Reviewing a nanobody against a Sinorhizobium/Ensifer S24/S26 peptidase-domain protein

The most distinctive residue of this site is a lysine on the target, set beside a greasy pocket and close to two glutamates. A binder here must deal with grease and charge within a few residues of each other. The target is a Peptidase S24/S26A/S26B/S26C domain-containing protein from the Sinorhizobium/Ensifer group; the binder is a nanobody. Nothing below has been tested at the bench: structures and outcomes alike are computed.

Target sequence: MNNLLAPVIPAENVLSDKFRVHLVQSDGMEPELRARRDYVLLAPVSSYVGEGVYAIFDGFGTPELFRVTSAFGKGLRLFRDNKHYQEYVLTLEKFEECVVGFVIADIKVKDERFLREVAV
Starting nanobody: QVQLVESGGGLVQAGGSLRLSCAASGFTISNADLYWYRQAPGKEREWVAAILYIFDTTRYADSVKGRFTISRDNAKNTVYLQMNSLKPEDTAVYYCNVDGNYRRSGDIDYWGQGTQVTVSA

This is the structural model for those sequences.
Amino acid sequence: MNNLLAPVIPAENVLSDKFRVHLVQSDGMEPELRARRDYVLLAPVSSYVGEGVYAIFDGFGTPELFRVTSAFGKGLRLFRDNKHYQEYVLTLEKFEECVVGFVIADIKVKDERFLREVAV
Amino acid sequence: QVQLVESGGGLVQAGGSLRLSCAASGFTISNADLYWYRQAPGKEREWVAAILYIFDTTRYADSVKGRFTISRDNAKNTVYLQMNSLKPEDTAVYYCNVDGNYRRSGDIDYWGQGTQVTVSA
């Protein structure tokens, strides 16, 4: 038995309660992620876990996506791929108050017609 | 312990201006998200404006965008709502609201008692 028949992983195991599919709401991460067309897969985090893209909730609306890097002694630098948006520097404490997820995958939709037929 | 006291309401003609104040005690407004709501007679309370502390940003309901401005004075521990170009449909009791620091306390909603704004045609 050479293991060519790997188990089929049900879709719900990829999208378990721990991971959330998040619709990209704004143009902040364009051109890489298109507003209201593309999705990301979020892992829950409550702190900085290294450079990457994070979902940040500022107290209103829905979470927004930011690239986050070290600002060294100044804390964490948050910025967007769309350069029309300003950058922010947050202390680690403030970042931990607003972080809701870490992007582990981009879901770039190629044909929107089929998404509605698969959705629950 | 937490207290919010609104003031600055009154009667004004359409097209006029008012500035509402919300004095806070028992917490520091610089570390909180602060909101204005309003309730007209026979209607449900509706959100009007927010000032959010994480990015120091403001948000507005579509019905008041461009006419109302929320601001705060951290030294006075006070939130303001500047209301310009007032319309009769802005007539309502205006409430200041703080949503408790969600990281440090249970989600405790604090509301002021409200201030009446009446806009005559």
């Amino acid at each position: 038995m050479n293991n060519l028949l790997a188990p089929v992983i049900p879709a719900e195991n990829v999208l378990s309660d721990k991971f959330r599919v998040h619709l990209v709401q704004s143009d902040g991460m364009e051109p890489e992620l298109r507003a209201r067309r593309d999705y990301v897969l979020l892992a829950p985090v409550s702190s900085y876990v290294g450079e990457g893209v994070y979902a940040i909730f500022d107290g209103f609306g829905t979470p927004e996506l930011f690239r986050v890097t070290s600002a060294f002694g100044k804390g964490l630098r948050l910025f967007r791929d769309n350069k029309h948006y300003q950058e922010y520097v947050l202390t680690l404490e403030k970042f931990e108050e607003c972080v809701v997820g870490f992007v582990i995958a981009d879901i770039k939709v190629k044909d929107e017609r089929f998404l509605r037929e698969v959705a629950v | 312990q937490v207290q919010l006291v609104e003031s600055g309401g009154g009667l004004v003609q359409a097209g006029g201006s008012l500035r509402l104040s919300c004095a806070a005690s028992g917490f520091t407004i610089s570390n909180a998200d602060l909101y204005w709501y309003r309730q007209a007679p026979g209607k449900e309370r509706e959100w009007v404006a927010a000032i959010l502390y994480i990015f120091d940003t403001t948000r507005y309901a579509d019905s008041v965008k461009g006419r109302f401005t929320i601001s705060r004075d951290n030294a006075k521990n006070t939130v303001y709502l500047q209301m310009n170009s007032l319309k009769p449909e802005d007539t309502a009791v205006y409430y200041c609201n703080v949503d408790g620091n969600y990281r440090r306390s249970g989600d405790i909603d604090y509301w002021g008692q409200g201030t009446q704004v009446t806009v005559s045609a």

Numbering is sequential along each chain, not an antibody scheme. The lysine is the target's Lys94, and the glutamates are Glu96 and Glu97. In the starting model, the nanobody's CDR2 does most of the work. Its Phe55 fills the pocket formed by the target's Ile56, Phe66, Leu78, Tyr88 and Leu90, while its Tyr53 and Ile54 lie by Lys94. The binder's Trp47, Leu52 and Arg59 rest on the target's Phe60. Each design below changes the running best, and a mutation is carried forward only if predicted binding improves.

1. Entry for Phe55Leu: relative to the running best, predicted binding deteriorates. Phe55, in CDR2, is the binder's pocket residue, in contact with the target's Ile56, Asp58, Phe66, Leu78, Tyr88 and Leu90. The model gives no reliable placement for Leu55. Leucine is greasy too, but it is smaller and lacks the aromatic ring, so it probably fills the pocket less well. The starting design stays the running best.

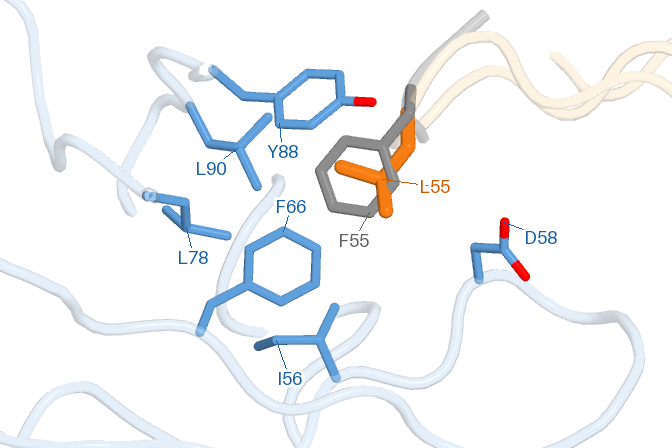
Phe55Leu in close-up, with the old side chain in gray, the new one in orange and the target's Ile56, Asp58, Phe66, Leu78, Tyr88 and Leu90 in blue. Each close-up shows one of several predicted models, with close polar atoms joined by dashes; a bond that most other predictions lack is treated as absent in the text.

2. Per the model, binding after Ile54Asn moves downward relative to the running best. Next door in CDR2, the binder's Ile54 nestles against the target's Asp58, Leu90, Lys94 and Cys98. Asn54 has no dependable modelled position. A likely reason is polarity: asparagine gives up greasy contact with Leu90 and Cys98. The mutation is dropped.

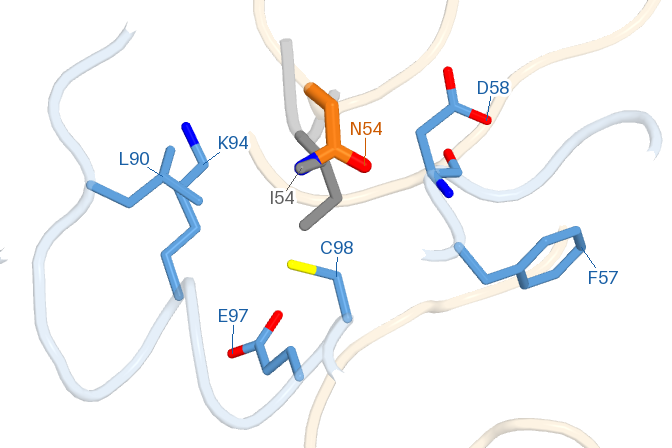
Ile54Asn, with the variant superposed on the earlier design's pose, near the target's Phe57, Asp58, Leu90, Lys94, Glu97 and Cys98.

3. The Thr57Ser + Tyr102Asp variant was built from the running best. Toward the target, it is predicted to be neither stronger nor weaker. Thr57 (CDR2) only grazes the target's Asp58, and Tyr102 (CDR3) only grazes its Phe57. Both touches vanish, as does the hydrogen bond from the binder's Tyr53 to the target's Glu97. Probably little was at stake at either position in this pose. The running best stands.

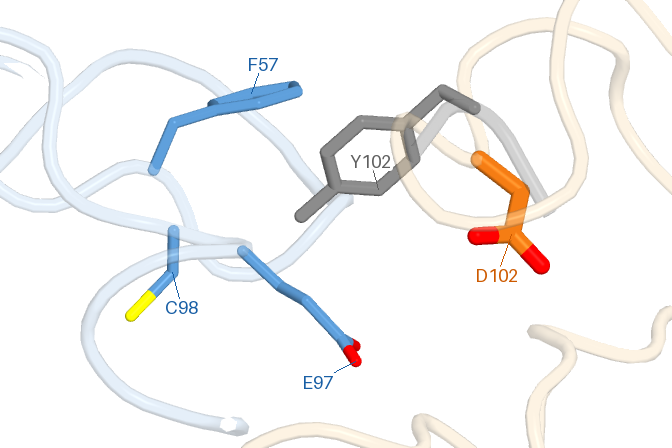
The Tyr102Asp part of the double mutant, with the target's Phe57, Glu97 and Cys98.

4. With Arg103Phe in place, the target is predicted to be engaged worse than by the running best. Arg103 sits in the binder's CDR3, in light contact with the target's Glu97 and Cys98. Where Phe103 would settle is unclear from the model, and so slight a starting contact doesn't explain the loss. Arginine stays.

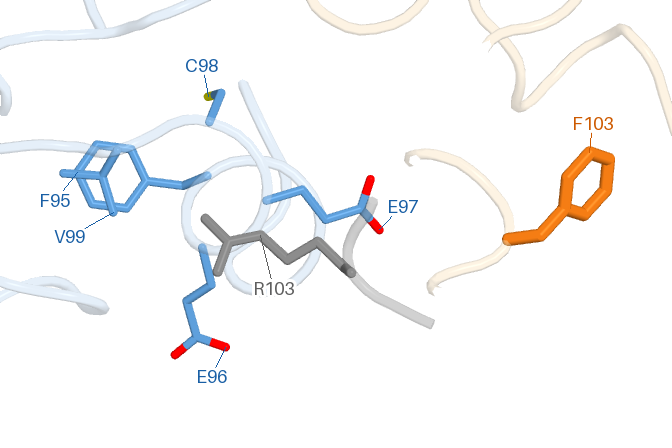
Arg103Phe, with the variant superposed on the earlier design's pose, beside the target's Phe95, Glu96, Glu97, Cys98 and Val99.

5. If Ile54Phe is tested, it should come out far behind the running best, according to the model. The binder's Ile54 is again the residue held among the target's Asp58, Leu90, Lys94 and Cys98. Phe54 keeps the greasy character, yet its pose can't be trusted. Size is the likely problem: the ring is bulkier than isoleucine and may not fit there. The running best is unchanged.

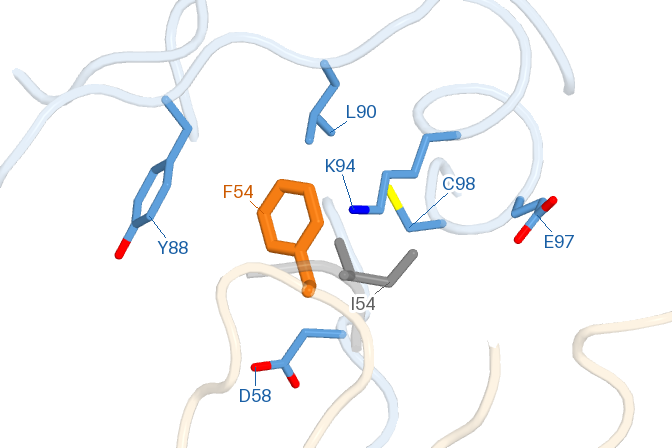
Ile54Phe, with the variant superposed on the earlier design's pose, among the target's Asp58, Tyr88, Leu90, Lys94, Glu97 and Cys98.

6. Tyr53Asp vs. the running best (predicted binding): large advantage to the running best. In CDR2, Tyr53 lays its side chain against the target's Lys94, hydrogen-bonds to Glu97, and makes a further hydrogen bond to Lys94 through its own backbone. No firm pose emerges for Asp53. The smaller aspartate loses the aromatic ring and brings a negative charge close to Glu97, which probably hurts. Tyrosine is kept.

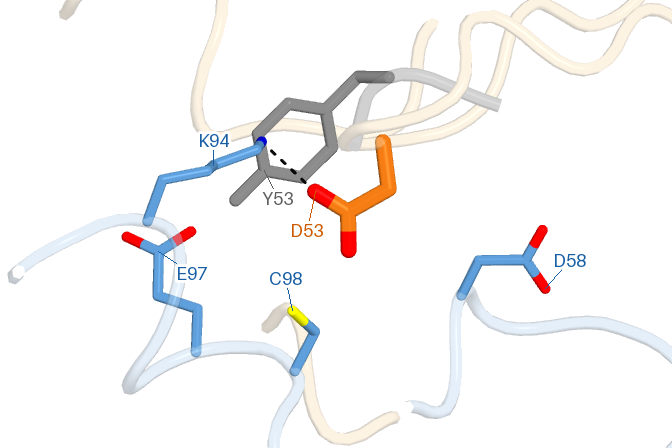
Tyr53Asp in close-up, with the target's Asp58, Lys94, Glu97 and Cys98.

7. Entry for Arg59Lys + Arg103Met: relative to the running best, predicted binding deteriorates sharply. The binder's Arg59, at the end of CDR2, rests on the target's Phe60; Arg103, in CDR3, lightly meets Glu97 and Cys98. Neither new side chain is placed with confidence. The two mutations came together, so the loss can't be assigned to either, and the contacts don't settle it. Both are set aside.

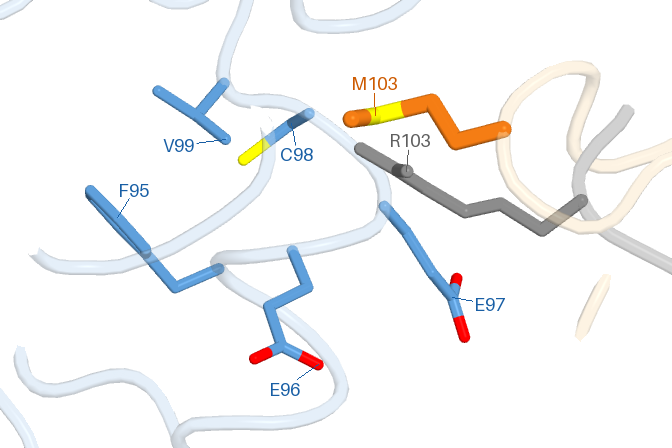
The Arg103Met part of the double mutant, superposed on the earlier design's pose, near the target's Phe95, Glu96, Glu97, Cys98 and Val99.

8. Per the model, binding after Arg103Pro moves upward relative to the running best. Pro103 itself keeps only a faint touch on the target's Glu97, so the gain more likely comes from its neighbors. The binder's Asp56 now forms a salt bridge with the target's Lys94, a natural pairing of opposite charges, and the backbone of the binder's Arg104 hydrogen-bonds to Glu97. Tyr53 loses its hydrogen bond to Glu97. Arg103Pro is carried forward as the new running best.

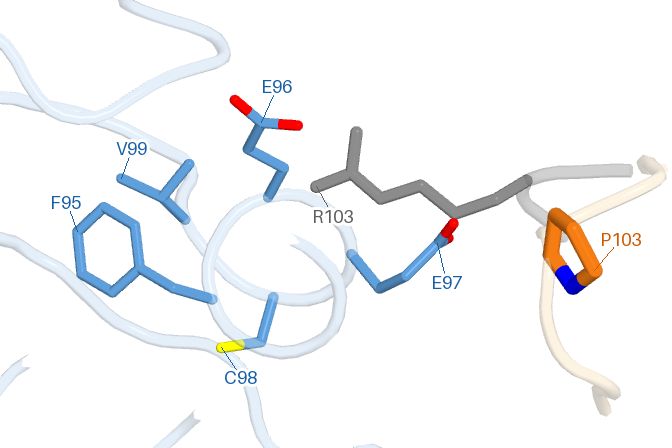
Arg103Pro in close-up, with the target's Phe95, Glu96, Glu97, Cys98 and Val99.

9. The Asp107Tyr variant was built from the new running best. Toward the target, it is predicted to be a far weaker binder. Asp107 lies late in CDR3 and has no lasting contact with the target; Tyr107 has no well-defined position. The contacts therefore don't explain the loss, though so much larger a side chain might disturb the loop. Aspartate remains.

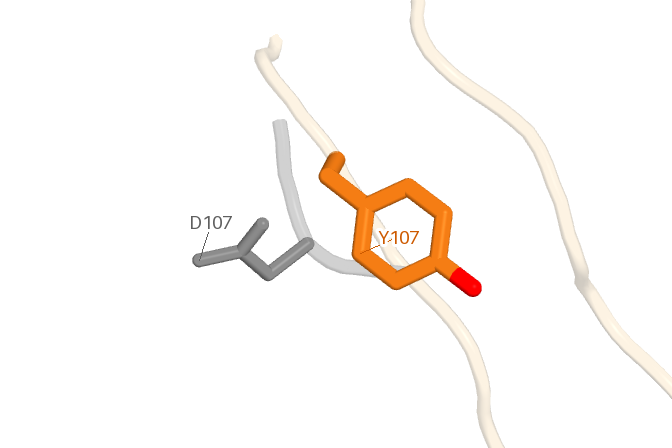
Asp107Tyr in close-up, with no target residue near enough to be drawn.

10. With Asp99Asn + Gly100Arg in place, the target is predicted to be engaged better than by the running best. Neither CDR3 position met the target before. Asn99 still doesn't, but Arg100 forms a salt bridge with the target's Glu97, a charge match that plausibly helps. The binder's Tyr53 regains its hydrogen bond to Glu97, Thr57 reaches Tyr88, and Tyr102 shifts from Glu97 to Phe57. The backbone hydrogen bond from Arg104 to Glu97 is lost. The pair was not separated, so the credit is shared, and both mutations are carried forward.

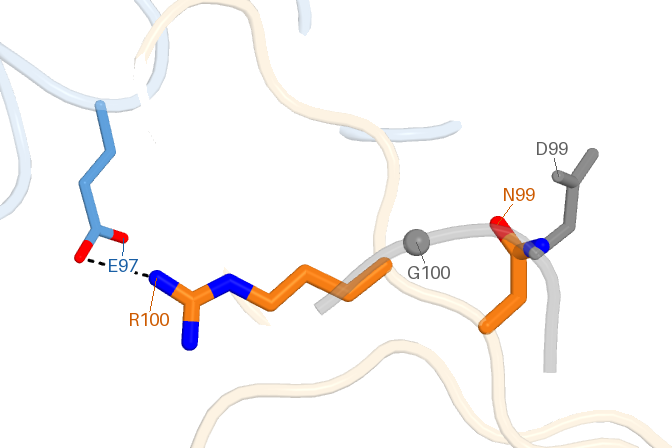
Asp99Asn + Gly100Arg in close-up, with the target's Glu97.

11. If Ser105Ala is tested, it should come out level with the running best, by the model's estimate. Ser105, in CDR3, has no stable contact with the target, whereas Ala105 rests against its Glu97. A small nonpolar side chain probably has little to offer a charged glutamate. The running best keeps its serine.

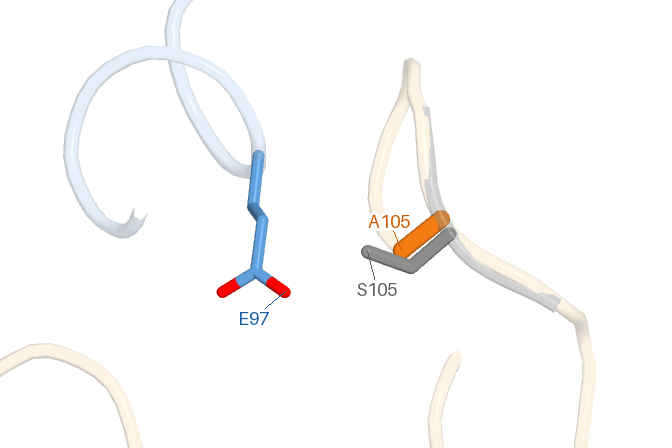
Ser105Ala in close-up, with the target's Glu97.

12. Gly106Pro vs. the running best (predicted binding): advantage to the variant. This CDR3 position makes no lasting contact with the target, either as glycine or as proline. The one recorded change nearby is a loss: the binder's Arg104 no longer touches the target's Val99. The contacts leave the gain unexplained. Gly106Pro joins the running best.

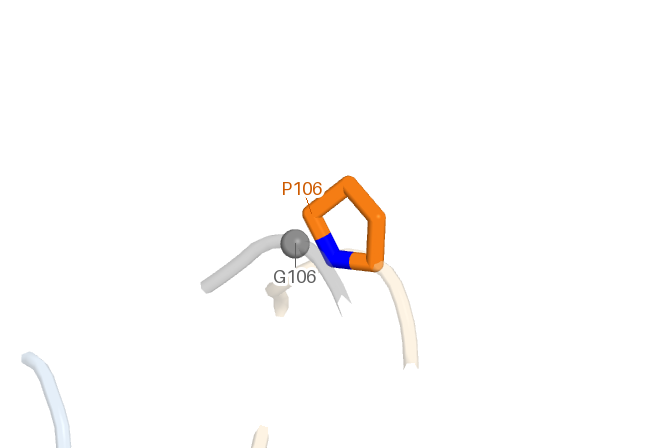
Gly106Pro in close-up, with no target residue near enough to be drawn.

13. Entry for Tyr53Met: relative to the running best, predicted binding deteriorates. The binder's Tyr53 now leans on both Lys94 and Glu97 of the target and hydrogen-bonds to Glu97. Met53 retains only the backbone hydrogen bond to Lys94. Ile54's backbone hydrogen bond to Lys94 and Asp56's salt bridge with it also go, while Ile54 packs against Lys94 and Arg104 against Val99. Methionine has neither an aromatic ring nor a hydroxyl, which probably accounts for part of the loss. Tyrosine is retained.

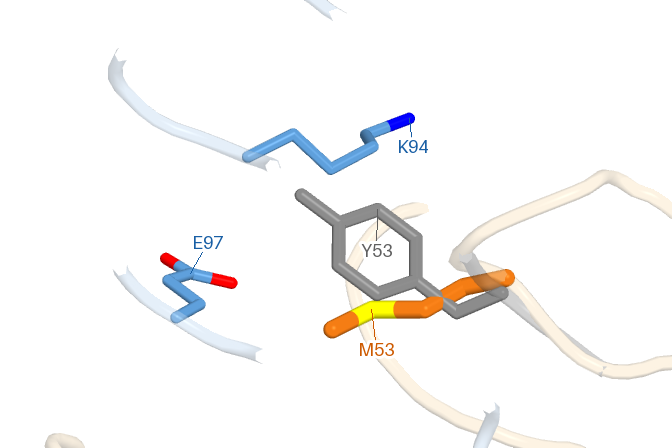
Tyr53Met in close-up, with the target's Lys94 and Glu97.

14. Per the model, binding after Tyr102Ile moves far downward relative to the running best. Tyr102 has become a real CDR3 contact, lying against the target's Phe57, Asp58 and Gly59, with its side chain hydrogen-bonded to the backbone of Asp58. Ile102 merely skims Phe57, Glu97 and Cys98. Binder residues Tyr35, Trp47 and Phe55 also lose contacts, with Gly59, Phe60 and Asp58 respectively. New touches by Tyr53, Asn101 and Pro103 don't compensate. Isoleucine can't supply tyrosine's polar hydroxyl, a likely cause. Tyrosine stays.

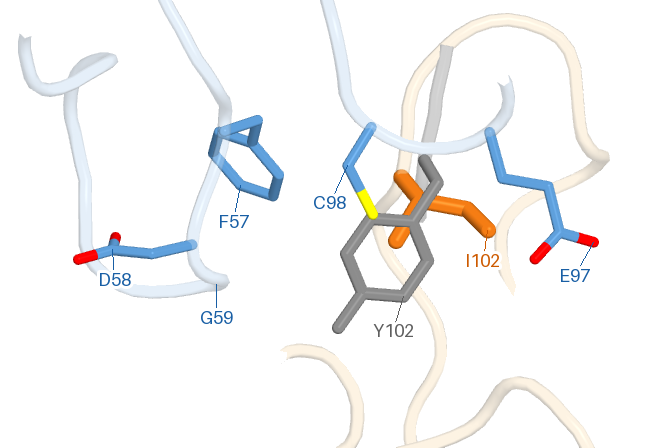
Tyr102Ile in close-up, with the target's Phe57, Asp58, Gly59, Glu97 and Cys98.

15. The Phe55Ile variant was built from the running best. Toward the target, it is predicted to be a far weaker binder. Of the pocket contacts made by the binder's Phe55, Ile55 keeps only those with Asp58 and Tyr88; Ile56, Phe66, Leu78 and Leu90 are left without it. The salt bridge between the binder's Asp56 and the target's Lys94 disappears too. Isoleucine is probably too small to fill the space. The phenylalanine is kept.

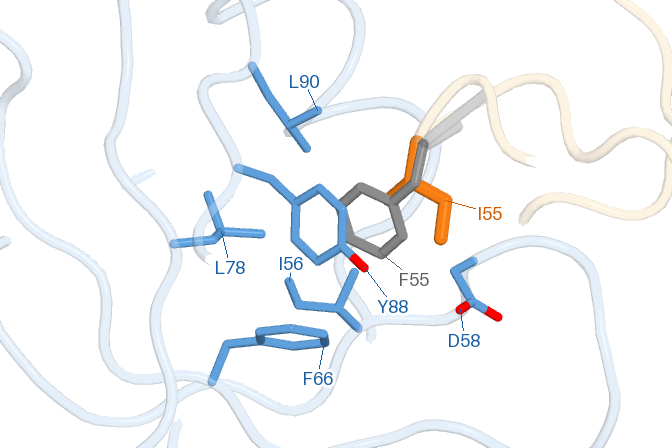
Phe55Ile in close-up, with the target's Ile56, Asp58, Phe66, Leu78, Tyr88 and Leu90.

16. With Phe55Val in place, the target is predicted to be engaged worse than by the running best. Val55 holds on to Tyr88 alone in the target's pocket. Also lost are the hydrogen bonds from Ile54's backbone to Lys94 and from Tyr102's side chain to the backbone of Asp58. Small size again fits the loss, though it doesn't explain why valine fares less badly than the larger isoleucine. The running best holds.

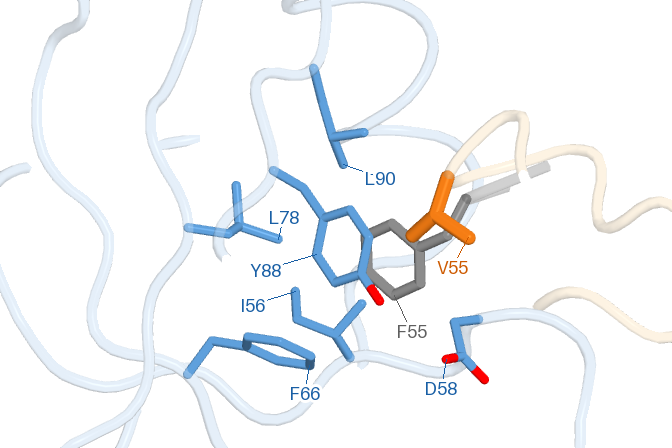
Phe55Val in close-up, with the target's Ile56, Asp58, Phe66, Leu78, Tyr88 and Leu90.

17. If Arg59Ile is tested, it should come out level with the running best, the model suggests. The binder's Arg59 rests on the target's Phe60; Ile59 does not, and the binder's Tyr35 and Trp47 also leave Phe60. Asn101 picks up a contact with Phe57. These Phe60 contacts may therefore contribute little. The mutation is not carried forward.

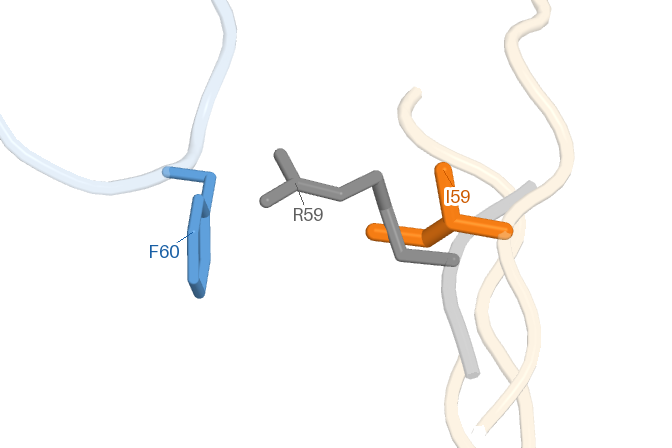
Arg59Ile in close-up, with the target's Phe60.

The overall best is the starting nanobody with Asp99Asn, Gly100Arg, Arg103Pro and Gly106Pro. It is predicted to bind far better than the start, with moderate confidence in its modelled interface.

Final nanobody: QVQLVESGGGLVQAGGSLRLSCAASGFTISNADLYWYRQAPGKEREWVAAILYIFDTTRYADSVKGRFTISRDNAKNTVYLQMNSLKPEDTAVYYCNVNRNYPRSPDIDYWGQGTQVTVSA

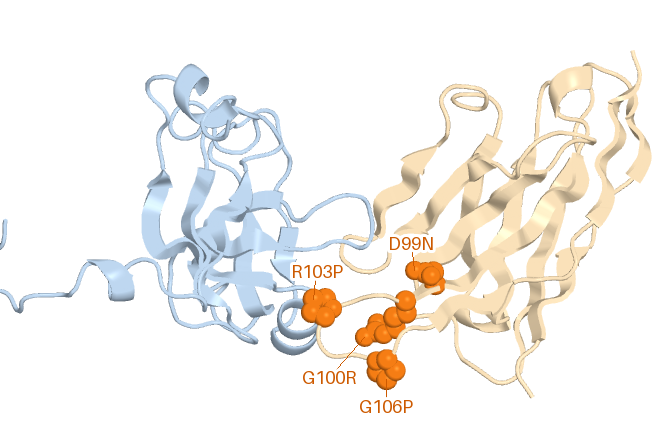
The whole final complex, with the target in pale blue, the binder in pale orange and the side chains that differ from the start as orange spheres.

What this target wants, as far as the predictions go, is an aromatic anchor with matched charges around it. They favor phenylalanine at binder position 55, since leucine, isoleucine and valine all lose ground in the pocket. Position 54 favors a mid-sized greasy side chain: asparagine is too polar and phenylalanine probably too big. Position 53 favors tyrosine, which serves both Lys94 and Glu97; aspartate and methionine both fall short.

Around that core, Asp56 suits Lys94 and Arg100 suits Glu97, though Arg100 was only tried alongside Asp99Asn. Tyr102 matters once it reaches Phe57, Asp58 and Gly59; in the earlier pose, where it barely met the target, a double mutant replacing it cost nothing. In CDR3, proline is favored at 103 and 106 for reasons the contacts don't fully show, while phenylalanine at 103 and tyrosine at 107 are best avoided. Position 59 looks tolerant of isoleucine, and its lysine version was only seen in a failing pair, so it remains open.